# Shaping a minibinder against ribosomal protein uL13

The surface we are looking at is a mostly helical face of large ribosomal subunit protein uL13 from the Parcubacteria group, where hydrophobic side chains lie among lysines and arginines. An 85-residue minibinder covered it with three helices.

The target sequence: MARRKTIEIDATGQAPGRLATKIAMILMGKNSPTYEPHLDLGDKVRILNAKDVFFTGKKLEQKLYRHHTNHPGGLKEIPAKKMMQDKPEEIIRHAVNFMLPKNKLRTPRMKRLTFK

The starting binder: DLEIAEKLVKEILEIEDDDEVANALEGFISYLLIKAMKEGLLDKFANFFRRVFAEFEKVDKKGDKKEMKKLALEILKDYKEILNQ

The binder's first helix lay against target Leu60 and Leu64, its second stretched from target Gly17 to Ile91 and His94, and its third ran from target Phe98 to Arg18.

All structures and binding effects here were computed, and none has been checked by experiment. Each mutant carried substitutions in the best binder so far, the incumbent, and was compared with it.

## Asparagine 23 to aspartate, serine 30 to phenylalanine

In the binder's second helix, Asn23 hydrogen-bonded to target Arg18, and Ser30 only grazed target Pro16. Predicted affinity increased greatly, and this mutant became the incumbent. Phe30 nestled against target Pro16, Gly17, Ile91 and Ala95, while Asp23 made a backbone hydrogen bond with target Thr56. Filling a hydrophobic hollow probably helped, though neither substitution was tried alone.

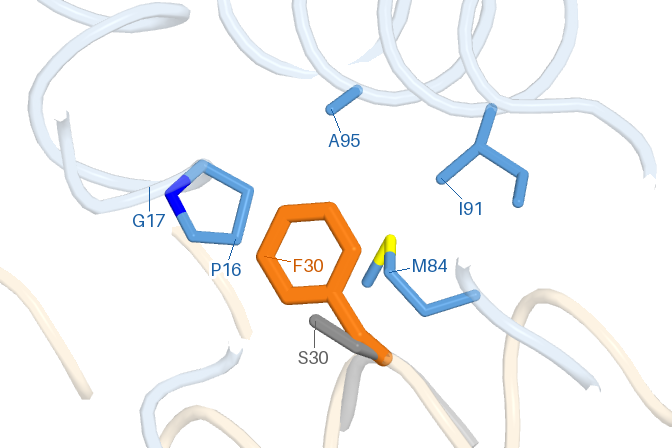
Serine 30 (gray) to phenylalanine (orange), with target Pro16, Gly17, Ile91 and Ala95 (blue). Throughout, dashed lines are the polar contacts of just the one model drawn; the discussion ignores those that don't recur across predictions.

## Isoleucine 34 to phenylalanine, methionine 37 to histidine, arginine 50 to leucine

Binder Ile34 and Met37 shared target Ile91, while Arg50, in the third helix, touched target Phe98 and bonded to the Asn97 backbone. Predicted affinity decreased sharply, and the binder could not be placed reliably. The new rings may have crowded the interface, and leucine's side chain cannot hydrogen-bond.

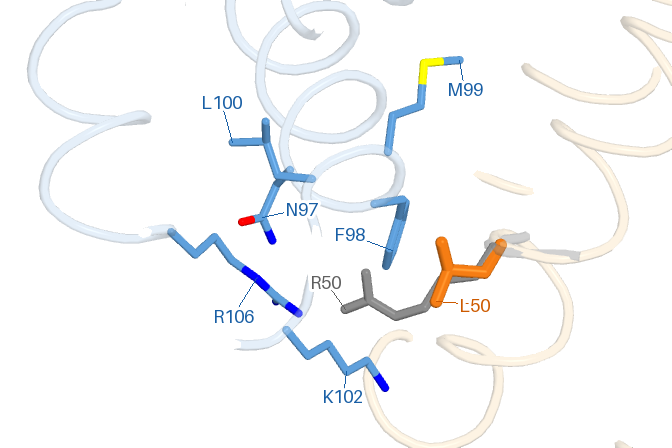
Arginine 50 to leucine, beside target Asn97, Phe98 and Lys102.

## Glutamate 20 to phenylalanine, leucine 33 to alanine, alanine 46 to serine

Binder Glu20 formed a salt bridge with target Lys59. Leu33 rested on target His94 and Phe98, whose ring binder Ala46 brushed. A large decrease in predicted affinity followed, leaving no trustworthy arrangement. Losing a charge pair and hydrophobic cover together could explain it.

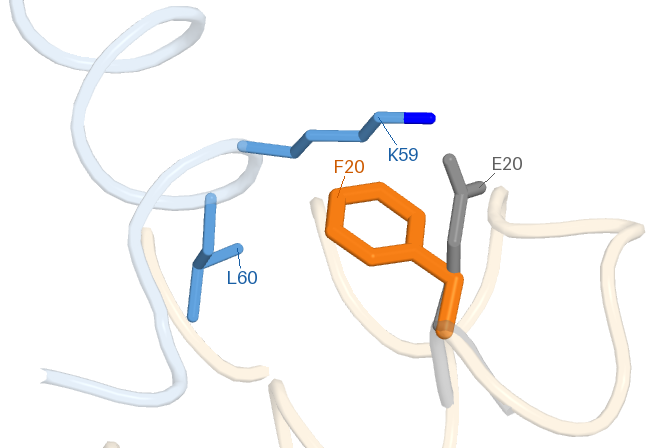
Glutamate 20 to phenylalanine, overlaid on the earlier pose near target Lys59 and Leu60.

## Lysine 7 to methionine, glutamate 26 to aspartate

Lys7, in the binder's first helix, touched target Leu64, and Glu26 hydrogen-bonded to target Gly17 and Thr56. Predicted affinity held about level, so the incumbent stayed. Met7 additionally reached target Lys63 and His67, and Asp26 bonded to the backbone of target Gly17 and Arg18, apparently an even trade.

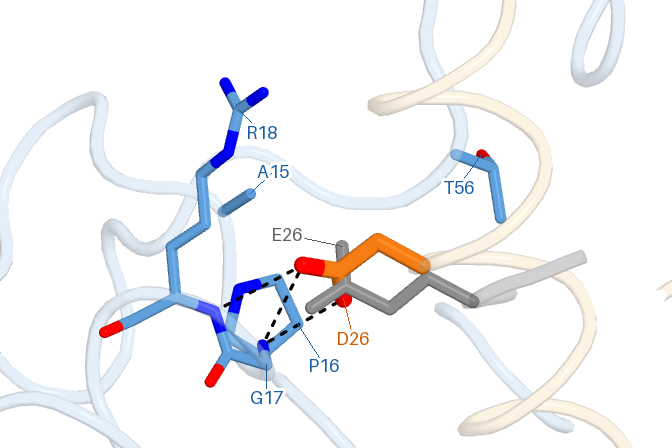
Glutamate 26 to aspartate, with target Gly17, Arg18 and Thr56.

## Glycine 27 to proline, leucine 33 to phenylalanine, methionine 37 to glutamine

Binder Gly27 made a backbone hydrogen bond with target Thr56, while Leu33 and Met37 flanked target His94. Predicted affinity decreased steeply, and the complex became uncertain. Proline may have distorted the second helix, although a bulkier 33 or more polar 37 could also have hurt.

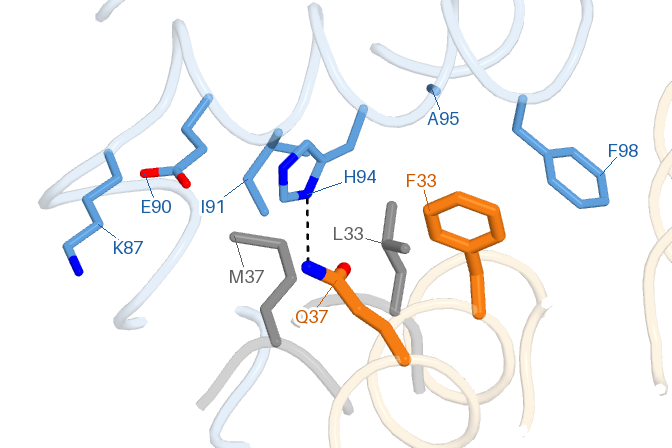
Leucine 33 to phenylalanine and methionine 37 to glutamine, near target Ile91, His94 and Phe98.

## Leucine 8 to methionine, glutamate 26 to aspartate, phenylalanine 30 to methionine

Binder Leu8 touched target Leu60, Glu26 bonded to target Gly17 and Thr56, and Phe30 occupied the hollow by target Pro16. Predicted affinity increased, and all three substitutions were carried forward.

Met8 met target Leu64, Asp26 again engaged the backbone of target Gly17 and Arg18, and Met30 lay against target Pro16, Gly17, Phe55 and Ala95. Aspartate suits the exposed amides at the start of a helix, but it had brought no gain alongside Met7, so the flexible methionines may have improved the fit.

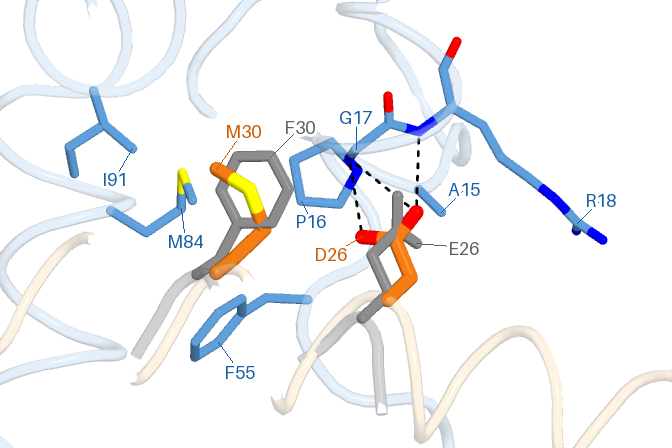
Phenylalanine 30 to methionine and glutamate 26 to aspartate, with target Pro16, Gly17, Arg18 and Phe55.

## Glycine 27 to asparagine, glutamate 55 to lysine

Binder Gly27 now skimmed target Phe55 and Thr56, and binder Glu55 had no lasting partner. Predicted affinity was essentially unchanged, and the incumbent remained. Asn27 bonded to the backbone of target Phe54 and Thr56, a gain perhaps offset by contacts lost at target Lys59 and Leu60.

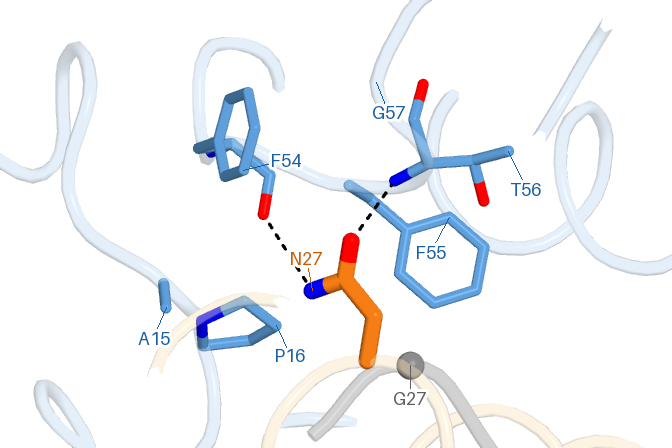
Glycine 27 to asparagine, beside target Phe54, Phe55 and Thr56.

## Glutamate 11 to threonine, arginine 50 to proline, phenylalanine 53 to aspartate

Binder Glu11 paired with target Lys63, Arg50 bonded to the backbone of target Phe98 and Leu100, and Phe53 covered target Ala95, Phe98 and Met99. Predicted affinity decreased greatly, with no dependable placement. Proline within a helix and a charge against a hydrophobic patch were both plausible causes.

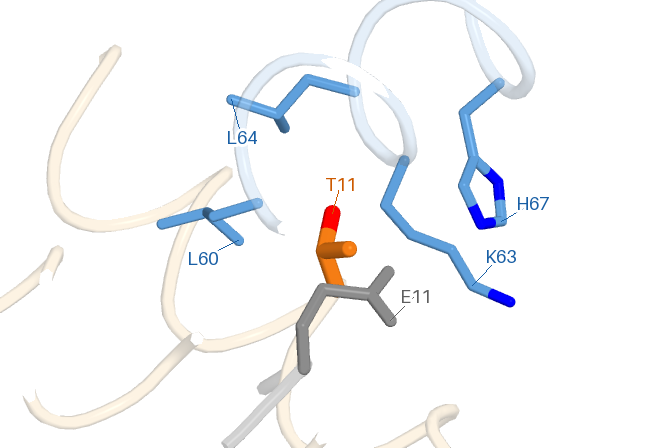
Glutamate 11 to threonine, near target Leu60, Lys63 and Leu64.

## Aspartate 1 to tyrosine, aspartate 26 to tyrosine, aspartate 60 to tryptophan

Binder Asp1 had no stable contact, but Asp26 held the backbone of target Gly17 and Arg18, and Asp60 formed a salt bridge with that arginine. The decrease in predicted affinity was large, and the binder's position was unresolved. Big rings probably fitted poorly where short acids had met the target.

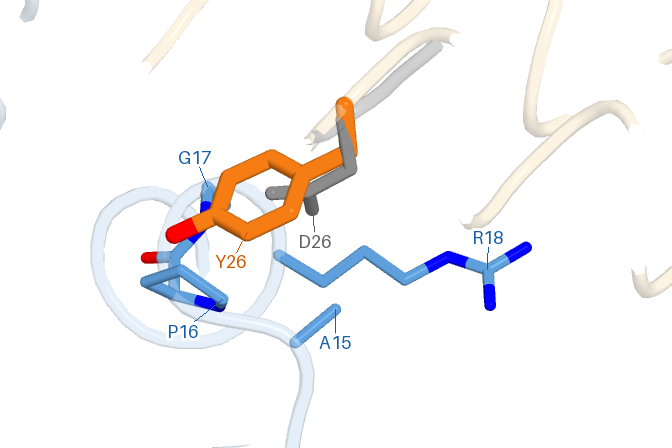
Aspartate 26 to tyrosine, superimposed on the earlier pose beside target Ala15 through Arg18.

## Glutamate 57 to lysine, aspartate 60 to lysine

In the binder's third helix, Glu57 touched target Thr21 and Asp60 paired with target Arg18. Reversing both charges decreased predicted affinity sharply. Neither lysine kept a steady contact, and binder Phe56 also left Arg18, suggesting repulsion by that arginine.

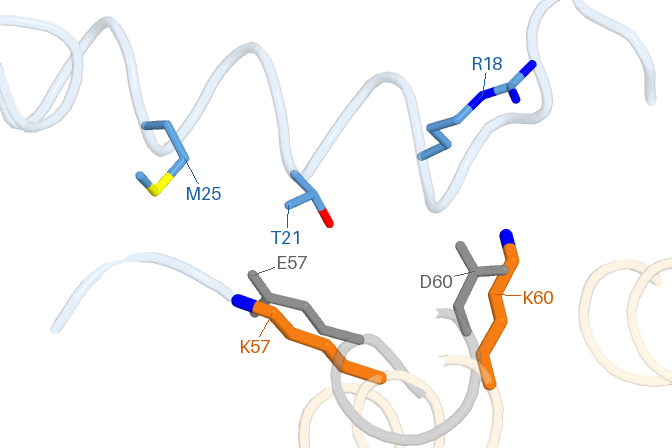
Glutamate 57 and aspartate 60 to lysine, with target Arg18, Thr21 and Met25.

## Glutamate 11 to arginine, methionine 30 to serine

Binder Glu11 had its salt bridge to target Lys63, and Met30 filled the hollow. Predicted affinity decreased. Arg11 found no stable partner, while Ser30 kept target Pro16 and Phe55 but lost Gly17 and Ala95. Both the broken charge pair and the emptier hollow may have contributed.

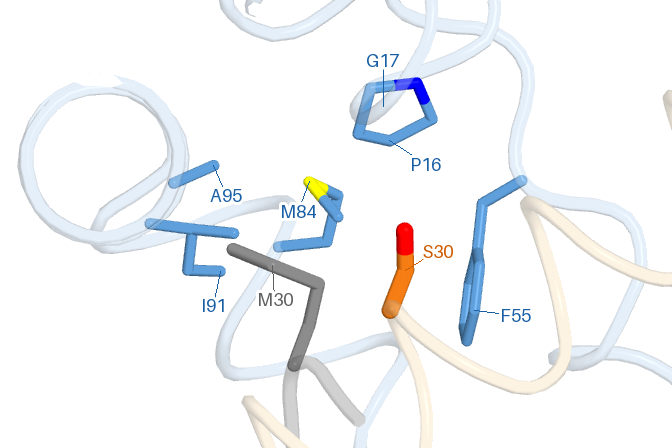
Methionine 30 to serine, among target Pro16, Gly17, Phe55 and Ala95.

## Leucine 33 to alanine, phenylalanine 49 to proline

Binder Leu33 spanned target His94, Ala95 and Phe98, and binder Phe49 shared that last ring. This mutant showed a steep decrease in predicted affinity. Both new residues touched only Phe98, and binder Met37 lost target Glu90 and Ile91. Thinner packing and a strained third helix were likely reasons.

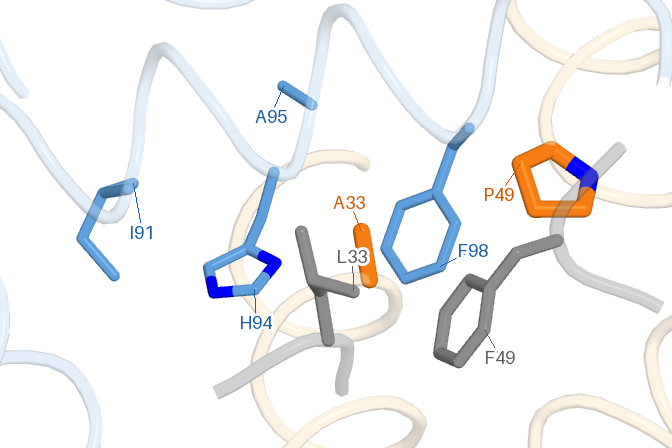
Leucine 33 to alanine and phenylalanine 49 to proline, near target His94, Ala95 and Phe98.

## Leucine 33 to isoleucine, aspartate 60 to leucine

Binder Leu33 started from those same contacts, and Asp60 from its salt bridge to target Arg18. Predicted affinity scarcely moved, leaving the incumbent in place. Ile33 touched only target Phe98, the new leucine leaned on Arg18, and binder Met30 gained target Met84. The salt bridge seemed dispensable here, perhaps because packing remained.

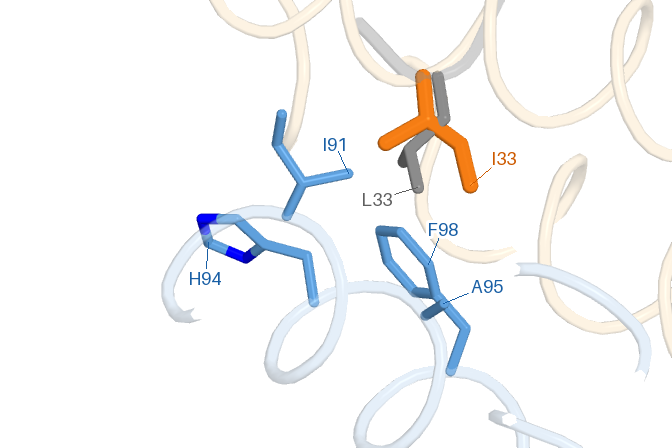
Leucine 33 to isoleucine, with target His94, Ala95 and Phe98.

## Glutamate 20 to aspartate, lysine 38 to glutamate

Binder Glu20 touched target Lys59 and bonded to its backbone, while Lys38 lay against target Met83. There was no appreciable change in predicted affinity, and neither substitution was kept. Both residues retained their neighbors, though the hydrogen bond disappeared, suggesting that it contributed little.

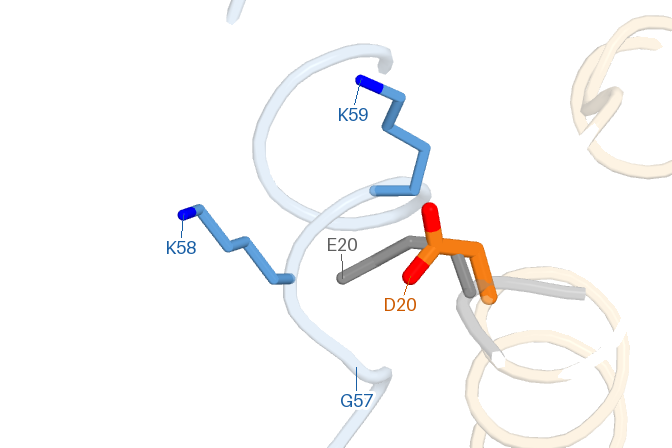
Glutamate 20 to aspartate, beside target Gly57, Lys58 and Lys59.

## Alanine 46 to leucine, phenylalanine 49 to leucine

Binder Ala46 and Phe49 both bordered target Phe98. With two leucines there, predicted affinity decreased. Each still touched the ring, but binder Met30 lost target Gly17 and Ala95, and binder Tyr31 lost target Ala80. Reshaping the third helix may have unsettled the second.

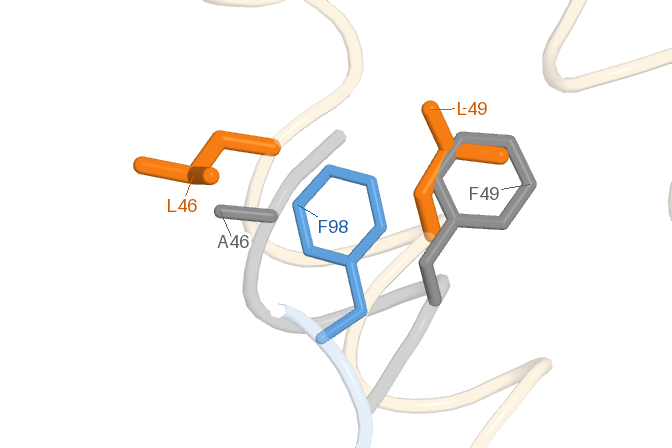
Alanine 46 and phenylalanine 49 to leucine, around target Phe98.

## Glutamate 20 to tryptophan, leucine 33 to tyrosine, methionine 37 to leucine

Binder Glu20 met target Lys59, Leu33 sat by target His94 and Phe98, and Met37 reached target Met83, Glu90, Ile91 and His94. Predicted affinity decreased greatly, and the binder shifted. Trp20 lay on target Leu60 and Lys63, which binder Glu11 lost. Tyr33 bonded to the backbone of target His94, now Leu37's only partner. The larger rings may have displaced the helices.

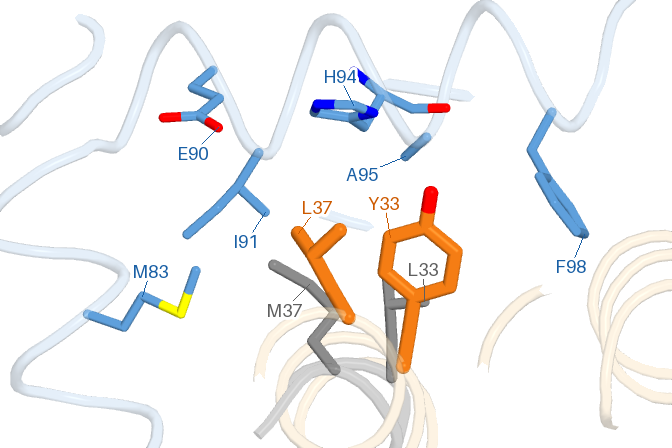
Leucine 33 to tyrosine and methionine 37 to leucine, with target Met83, Ile91, His94 and Phe98.

## Glycine 27 to tyrosine, arginine 50 to valine

Binder Gly27 lightly touched target Phe55 and Thr56, while Arg50 held the backbone of target Phe98 and Leu100. The result was a decrease in predicted affinity. Tyr27 gained contacts, including a hydrogen bond to target Glu61, but Val50 merely touched Phe98. Losing the arginine's bonds perhaps outweighed the gains.

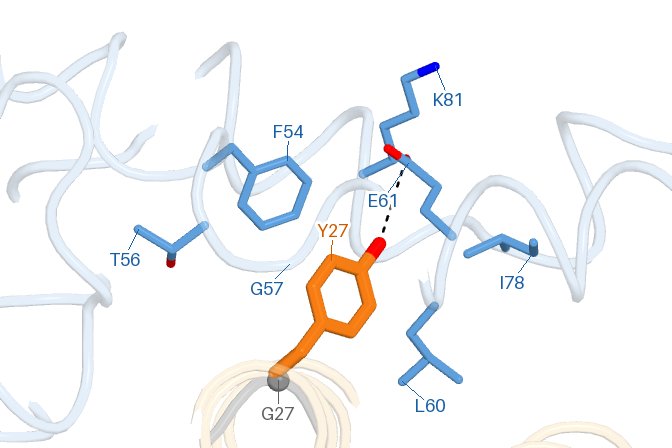
Glycine 27 to tyrosine, near target Phe54, Gly57, Leu60 and Glu61.

## Phenylalanine 49 to isoleucine, arginine 50 to tryptophan

Both binder residues rested on target Phe98, with Arg50 also reaching target Lys102. Predicted affinity decreased. Ile49 and Trp50 preserved those contacts, but the hydrogen bonds to the target backbone vanished. That again suggested a role for arginine, without isolating it.

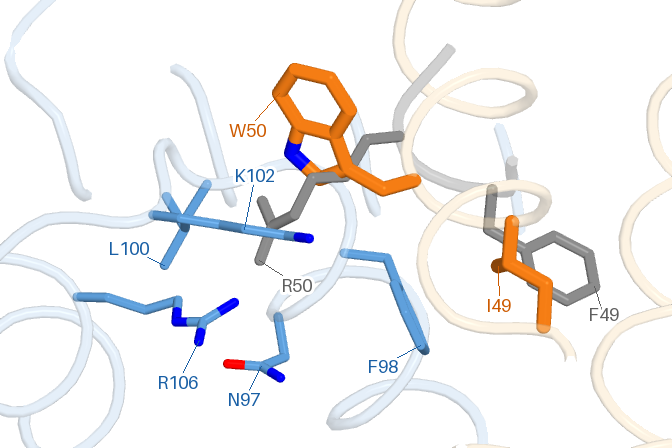
Arginine 50 to tryptophan and phenylalanine 49 to isoleucine, beside target Phe98, Leu100 and Lys102.

## Aspartate 1 to glycine, leucine 2 to aspartate

At the binder's amino terminus, neither residue touched the target consistently. Predicted affinity increased, making this mutant the incumbent. Gly1 and Asp2 made no steady contacts either, so the interface did not explain the gain.

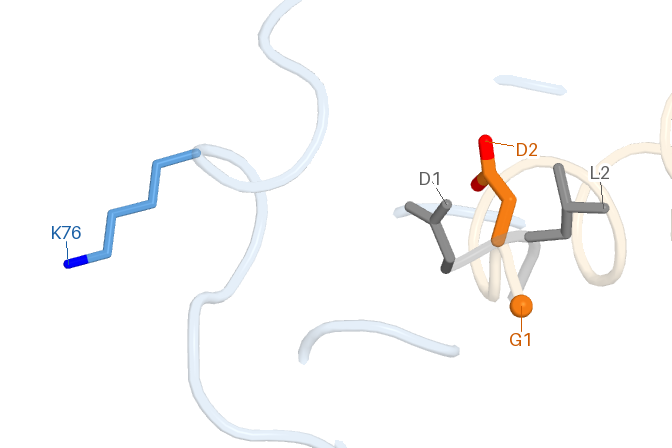
Aspartate 1 to glycine and leucine 2 to aspartate, with target Lys76.

## The resulting binder and the target's preferences

That mutant was the best overall, with predicted affinity far above the start. It differed from the starting binder by Gly1, Asp2, Met8, Asp23, Asp26 and Met30.

Its sequence: GDEIAEKMVKEILEIEDDDEVADALDGFIMYLLIKAMKEGLLDKFANFFRRVFAEFEKVDKKGDKKEMKKLALEILKDYKEILNQ

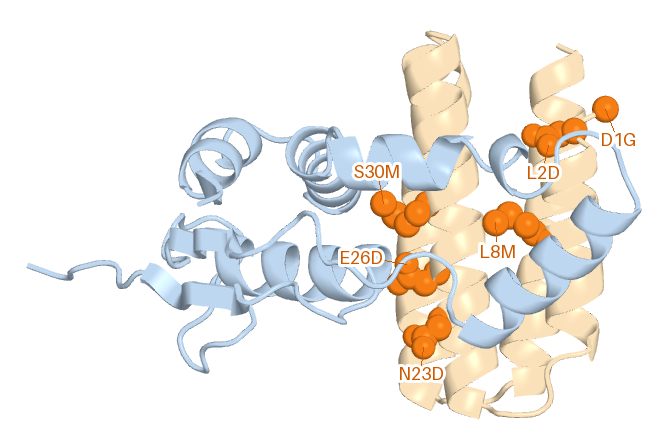
The final complex, with the target pale blue, the binder pale orange and side chains changed from the start as orange spheres.

So what did this target want? Substitutions always came in groups, so the lessons for single positions are inferences. The predictions favored a hydrophobic center on the binder's second helix: methionine or phenylalanine at 30 beside target Pro16, leucine or isoleucine at 33, and Ile34 and Met37 over target Met83 and Ile91. They also favored keeping binder Ala46, Phe49 and Phe53 around target Phe98, with Met8 on target Leu60 and Leu64.

Around that center, the favored polar groups met the target's backbone: an acid at binder 26 for target Gly17, and binder Arg50 for target Phe98 and Leu100, despite nearby positive charges. Binder Asp23 and Asp60 ended up paired with target Arg18, although leucine was tolerated at 60.

The predictions disfavored mutants with prolines in the helices, lysines facing target Arg18, small residues at binder 30 or 33, aromatic rings at 20, 26, 33 or 60, or a replacement for binder Met37 or Arg50.